# Tuning a nanobody against a sedge UBC domain

The target was a UBC core domain-containing protein from Cyperoideae.

Target sequence: MSAYARRRLKQDFLELEKNPSSRIFGVLRNNDLMIWDVIICGPKDTPWEEGIFQLSLEFSEDYPHAPPIAKFISRMFHPNVFEDGTVCLDILLYNNCWTPAWSSYSLLIAIQSILCDPFIHSAANFEAAKLFDTDRRAYNRRVFEIVELSWNSEDLPFN

Starting nanobody, numbered sequentially like the target: EVQLVESGGGLVQPGGSLRLSCAASGFSIIGSDKIGWVRRAPGKGEELVARIFVGASVTSYADSVKGRFTISADISKNTAYLQMNSLRVEDTAVYYCAKRTFGLGGGGKPIEYWGQGTLVTVSS

Predicted structure:
Amino acid sequence: MSAYARRRLKQDFLELEKNPSSRIFGVLRNNDLMIWDVIICGPKDTPWEEGIFQLSLEFSEDYPHAPPIAKFISRMFHPNVFEDGTVCLDILLYNNCWTPAWSSYSLLIAIQSILCDPFIHSAANFEAAKLFDTDRRAYNRRVFEIVELSWNSEDLPFN
Amino acid sequence: EVQLVESGGGLVQPGGSLRLSCAASGFSIIGSDKIGWVRRAPGKGEELVARIFVGASVTSYADSVKGRFTISADISKNTAYLQMNSLRVEDTAVYYCAKRTFGLGGGGKPIEYWGQGTLVTVSS
Repeated sequence: MSAYARRRLKQDFLELEKNPSSRIFGVLRNNDLMIWDVIICGPKDTPWEEGIFQLSLEFSEDYPHAPPIAKFISRMFHPNVFEDGTVCLDILLYNNCWTPAWSSYSLLIAIQSILCDPFIHSAANFEAAKLFDTDRRAYNRRVFEIVELSWNSEDLPFN
Repeated sequence: EVQLVESGGGLVQPGGSLRLSCAASGFSIIGSDKIGWVRRAPGKGEELVARIFVGASVTSYADSVKGRFTISADISKNTAYLQMNSLRVEDTAVYYCAKRTFGLGGGGKPIEYWGQGTLVTVSS
């Protein structure tokens, strides 16, 4: 068991708690520092603003030298989110893009930021990327549906 | 025990205003709970008119009330409010305060709690 990973996760979780203005709220799943259940609220002045999206972070004993796995539990429609909810960012997917200088708080801020600023050239969801690029009104209608589901979501399966 | 107690309903003329209160006990409204106002008009189904996630100050409104109703919370009083302005006859309903848990932290399915309702009548 890595005391170093757990000490760093405790620091990162305190950083999250000290920044309520971020509109990101987290709890430990079953009091386990290695699994966080997070609510990410959509950025203000965007179609996402009224959304309250659930996301999990799963850490390994190699943290902070390895990134967590980030997965939306809420139903999502976003160019950088796979259909299963997995967040598709280079810092999470490629070994040489993550550094221990990232905190889990700064990662969560980055995930929140991409909701309204997707990377469409390397999309995890091609339909969402196409609509974002070519039919923004239709894209926003799908986002409003996702926002509604974030409030009234049925039980989502945990795999 | 979780309780939600509504107050502030009554008779008001069209164009008037009312403020509904939802006093919560048995839990803190700043927690990981969603609080909302649901109305039921005679012979009609339920309509969620406003909701708030107090922890992040996120609000949402039904299209039928946007711009006229405002949901808010006072953490020190553990109370949520619905400010209803520019009231119309079609706003006549019993208004219920409700809360719904997220089910975070491995706690299982969301649980809903409801108050007993407060009647709002908008009539000339």

All structures and shifts in binding described here were computed, and none was checked by experiment.

## 1. F53V

Replacing the binder's F53 with valine reduced predicted binding. This CDR2 ring had rested against a largely hydrophobic target patch of F25, I39, C41, I52 and W151. The candidate could not be placed reliably, but valine was probably too small to cover that surface.

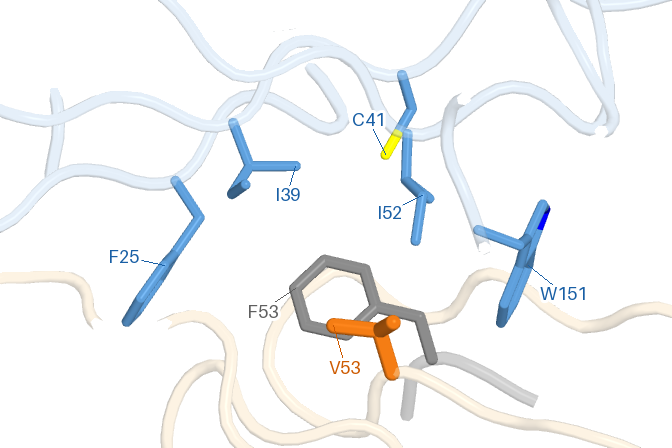
F53V with the old side chain in gray, the new one in orange, and target residues including F25, I39 and W151 in blue. The close-ups each come from a single predicted structure, whose polar contacts are dashed; the text goes by what most predictions agree on, which may be fewer bonds.

## 2. V58H, L104Y and P110D

With V58H, L104Y and P110D, the nanobody was predicted to bind more weakly. V58 in CDR2 had touched the target's C41, E50, I52 and W151, and L104 in CDR3 its V27, D37, I39 and Q54. P110 had no steady partner. Bulkier, more polar rings may have fitted poorly, though no dependable structure emerged to show it.

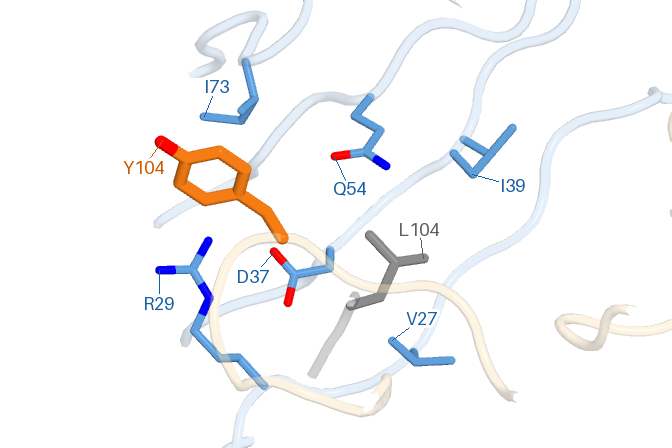
L104Y beside target V27, D37, I39 and Q54.

## 3. F53S

F53S made binding less likely, by the model, and left the binding geometry uncertain. Polar serine and nonpolar valine had now both fallen short, suggesting that the target patch between F25 and W151 needed the ring's breadth.

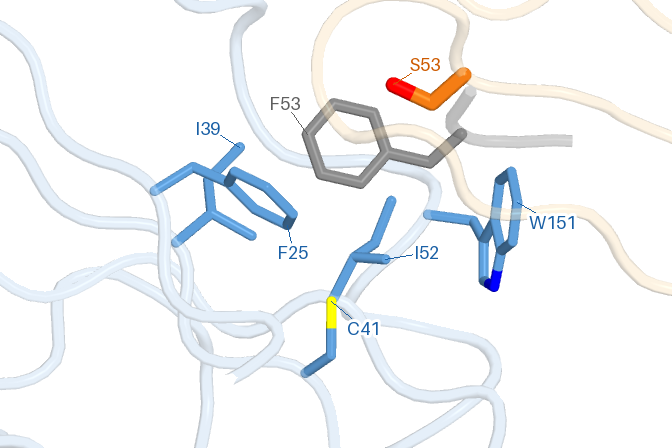
F53S with target F25, I39, C41, I52 and W151.

## 4. V58Y

Predicted binding fell sharply with V58Y. The compact valine had nestled among the target's C41, E50, I52 and W151. Tyrosine may have overcrowded this spot, although its placement was unresolved.

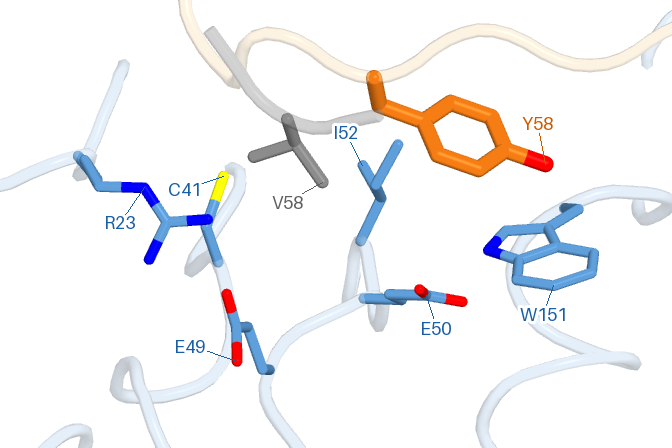
V58Y near target C41, E50, I52 and W151.

## 5. V58E, F102M and K109V

The candidate carrying V58E, F102M and K109V was predicted to bind much more weakly. In CDR3, F102 had leaned on the target's I39, I52 and Q54, while K109 lacked a stable contact. Putting glutamate where V58 met target E50 could have caused repulsion, but with combined mutations and no trustworthy structure, the blame remained open.

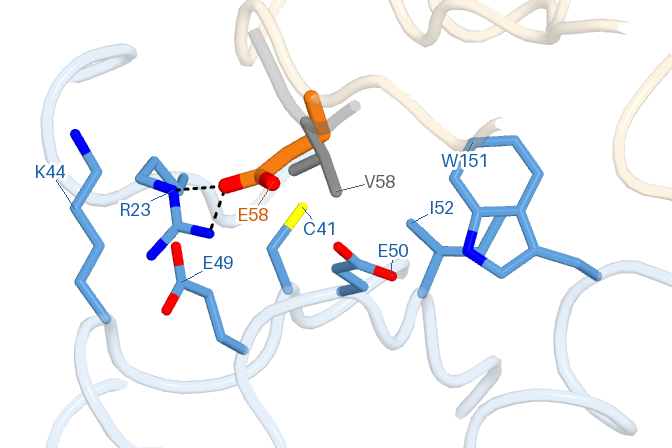
V58E near target E49, E50, I52 and W151.

## 6. R51N

R51N greatly reduced predicted binding. The CDR2 arginine had formed a salt bridge with the target's E148 and lain against its W151. The model found no convincing arrangement for asparagine, which presumably lacked both the reach and the charge for that job.

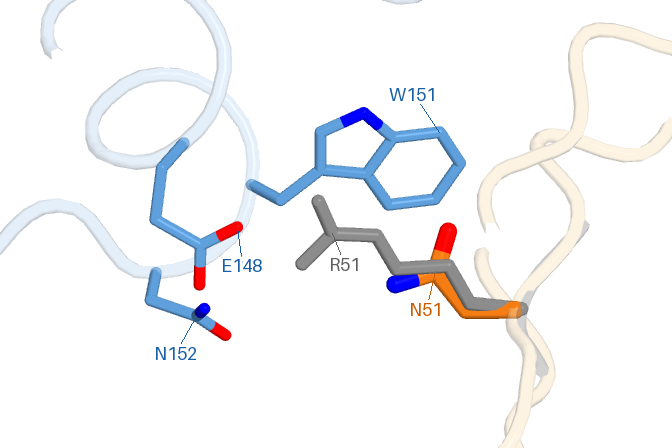
R51N overlaid on the incumbent's pose, with target E148, W151 and N152.

## 7. S32I, F102I and G106R

Together, S32I, F102I and G106R lowered predicted binding, leaving the starting design as the incumbent. Only F102 had been firmly engaged: S32 in CDR1 had no consistent partner, and G106 in CDR3 just grazed the target's R29, N30 and D37. The new complex was too uncertain to explain the loss.

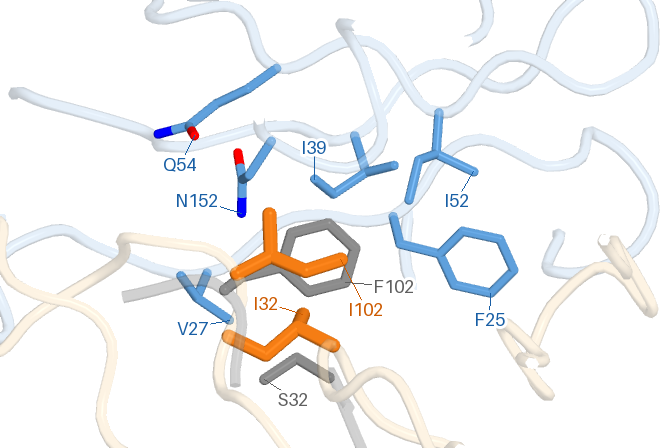
F102I and S32I with target F25, I39, I52 and Q54.

## 8. K34I

The K34I candidate was predicted to bind much more tightly and became the incumbent. In CDR1, lysine had contacted the target's I52 and W151 and hydrogen-bonded to the W151 backbone. Isoleucine gave up that bond, kept both neighbors and added target F158. A nonpolar side chain probably suited these greasy surroundings better than a charge, which is costly to pull out of water.

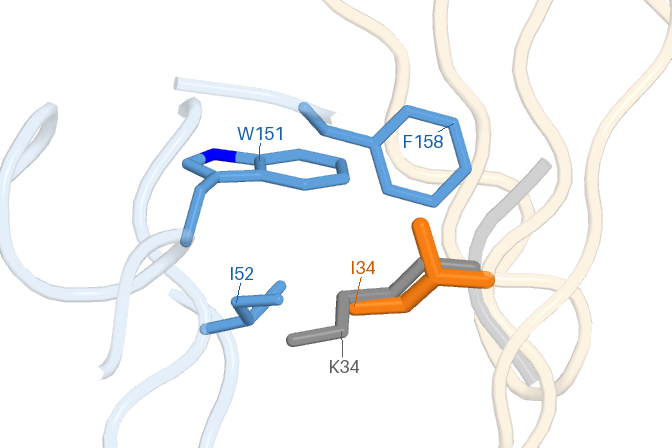
K34I among target I52, W151 and F158.

## 9. I34W

I34W left the nanobody far less likely to bind, by the model, and without a well-defined pose. Hydrophobicity alone was apparently not enough: the space among the target's I52, W151 and F158 may have been too tight for tryptophan.

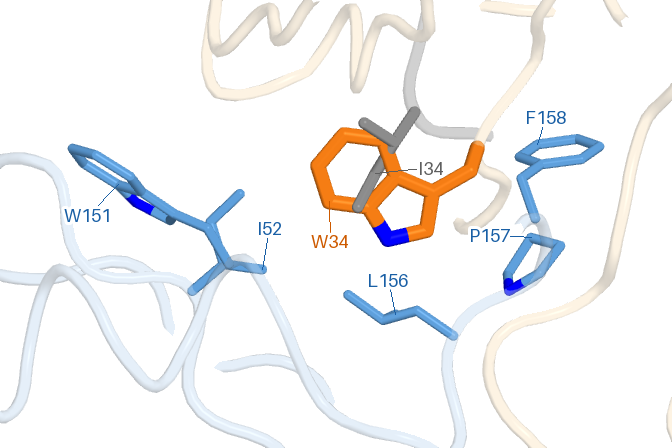
I34W with target I52, W151, P157 and F158.

## 10. G31E, A56G and E112T

Predicted binding was essentially unchanged by G31E, A56G and E112T, and they were not kept. In CDR1, E31 settled against target F25, which glycine had only brushed. A56G loosened CDR2's contact with target R23, and E112T in CDR3 traded packing on target P157 for a glancing touch of L156. These shifts may have canceled out, or each mattered little.

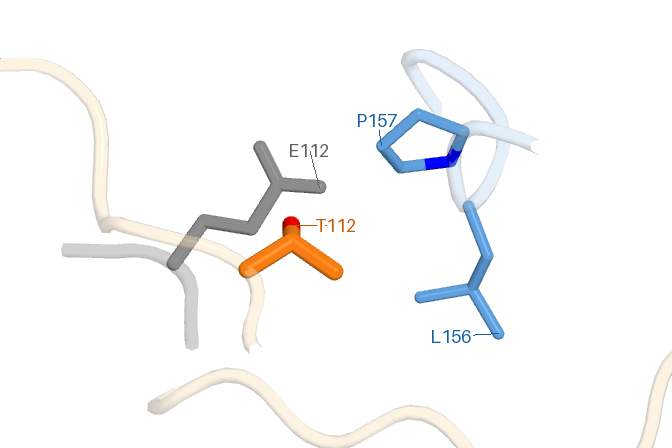
E112T beside target L156 and P157.

## 11. G31E, A98L and R100S

Combining G31E, A98L and R100S reduced predicted binding. E31 again met target F25, and position 98 in CDR3 stayed against target F158. R100 had hydrogen-bonded to the target's W151 backbone and contacted its L156 and F158, whereas serine packed only against P157. The binder's G105 also lost its backbone hydrogen bond to target D37. The missing bonds were plausible causes, though no mutation was tested alone.

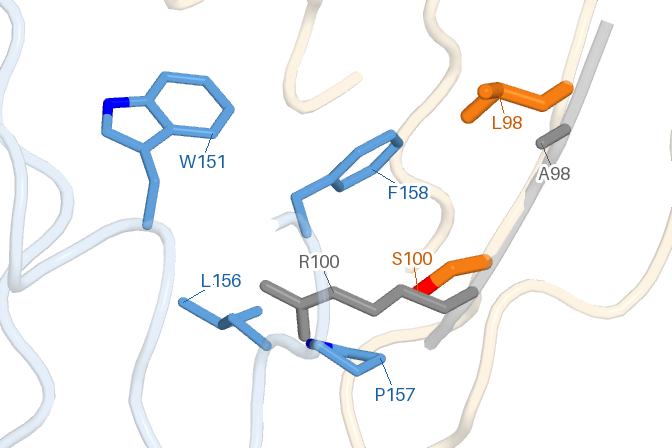
R100S and A98L with target W151, L156, P157 and F158.

## 12. F102L

F102L improved predicted binding and joined K34I in the incumbent. Phenylalanine had been touching the target's I39 and I52, while leucine retained only I39. The smaller side chain may have fitted more comfortably, but the contacts did not account for the gain.

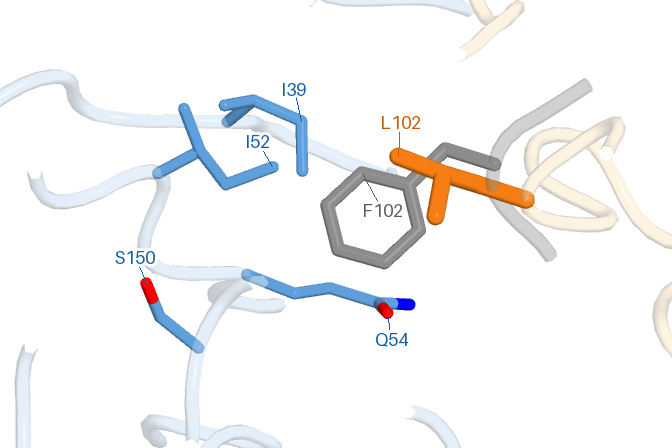
F102L near target I39, I52 and Q54.

## 13. R51H, L104F and P110L

The model predicted much weaker binding for R51H, L104F and P110L, and offered no reliable pose. Histidine probably could not sustain the salt bridge to target E148, echoing R51N. The other mutations might also have contributed: L104 had sat against the target's F25, D37, I39 and Q54, while P110 had skimmed its S153.

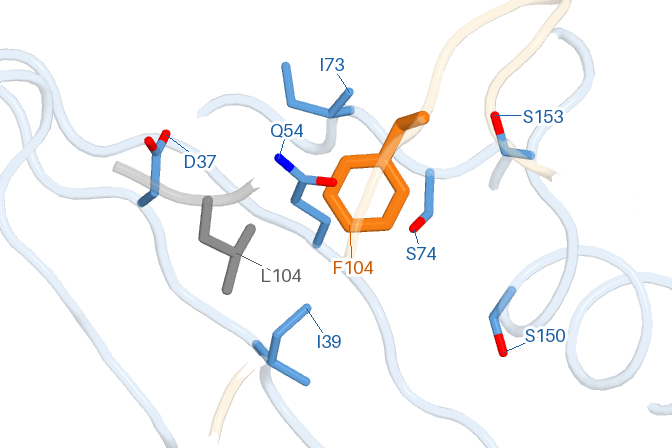
L104F overlaid on the incumbent's pose, with target D37, I39 and Q54.

## 14. G31R, S32F and A56G

With G31R, S32F and A56G, the nanobody was predicted to bind more tightly, and all three were carried forward. R31 gained a hydrogen bond to the target's G26 backbone. S32 had by now been contacting target F25, and phenylalanine extended that contact to I39. Meanwhile, G56 only brushed the target, and the binder's L104 lost touch with F25. No single mutation could claim the credit.

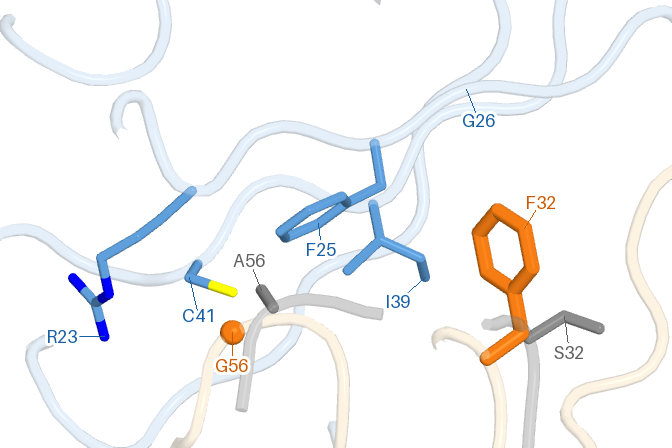
S32F and A56G with target R23, F25, I39 and C41.

## 15. F32T

F32T weakened predicted binding. Threonine lost the ring's contact with target F25 and scarcely reached I39. The binder's R31 shifted too, resting on F25 instead of bonding to the target's G26 backbone.

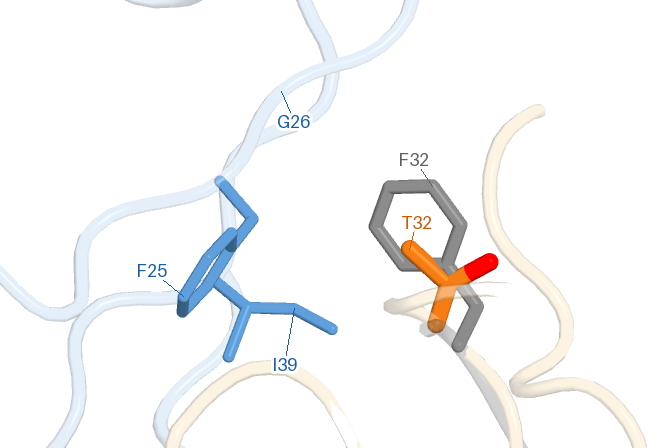
F32T beside target F25, G26 and I39.

## 16. F32G

F32G left predicted binding about the same, so the incumbent stayed. The ring and R31's hydrogen bond vanished again, so their loss alone could not explain the threonine result. This time the binder's R31 and L104 both lay against target F25, suggesting that glycine let nearby residues compensate.

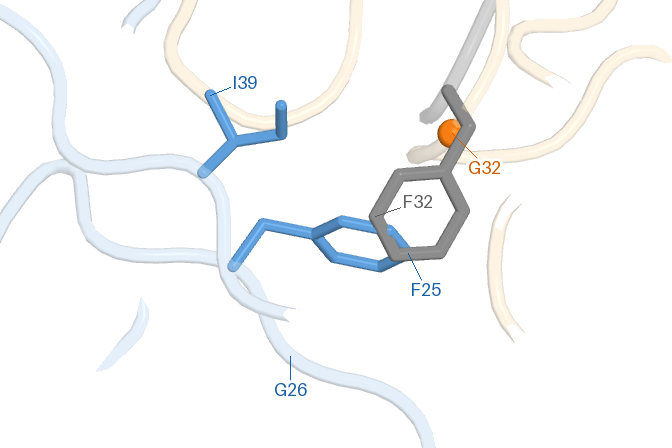
F32G beside target F25, G26 and I39.

## 17. V58K

V58K made binding far less likely, by the model, and yielded no credible pose. Lysine might have complemented target E50, yet it fared as poorly as tyrosine. Every replacement tried here was larger and more polar than valine, pointing to a snug, nonpolar site.

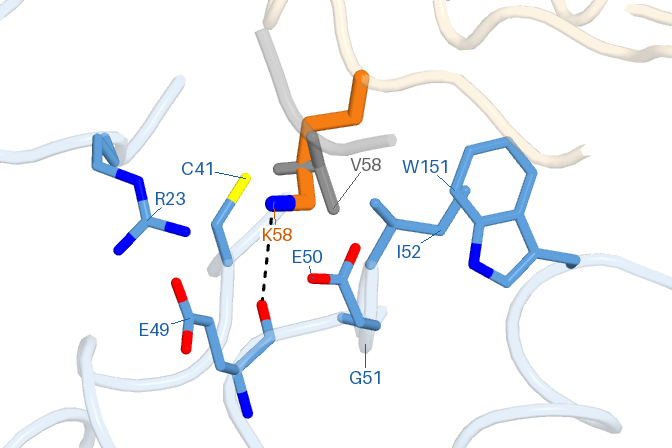
V58K near target C41, E50, I52 and W151.

## What this target wants from a binder

Candidate 14 was the best overall, carrying G31R, S32F, K34I, A56G and F102L. It was predicted to bind much more tightly than the start, with a confidently modeled interface.

Final sequence: EVQLVESGGGLVQPGGSLRLSCAASGFSIIRFDIIGWVRRAPGKGEELVARIFVGGSVTSYADSVKGRFTISADISKNTAYLQMNSLRVEDTAVYYCAKRTLGLGGGGKPIEYWGQGTLVTVSS

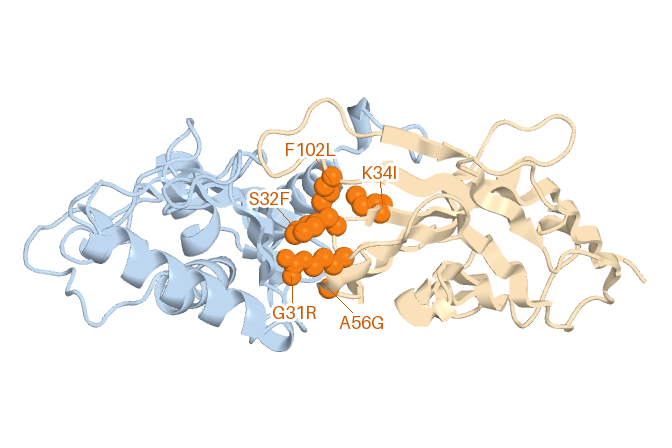
The final complex, with the target in pale blue, the binder in pale orange and side chains changed from the start as orange spheres.

The predictions favored well-sized hydrophobic side chains over the target's F25, I39, I52 and W151: an aromatic ring at binder position 53, isoleucine at 34, valine at 58 and leucine at 102. They also favored a long, positive arginine at 51 to pair with target E148.

In CDR3, the best design retained L104's packing, R100 against target F158, and G105's backbone bonds to target N30 and D37, though none was tested in isolation. Position 32 accepted phenylalanine or glycine better than threonine.

By the model, the things to avoid were shrinking the binder's F53, replacing R51 with a shorter, neutral residue, and putting charge or a bulky ring at 34 or 58.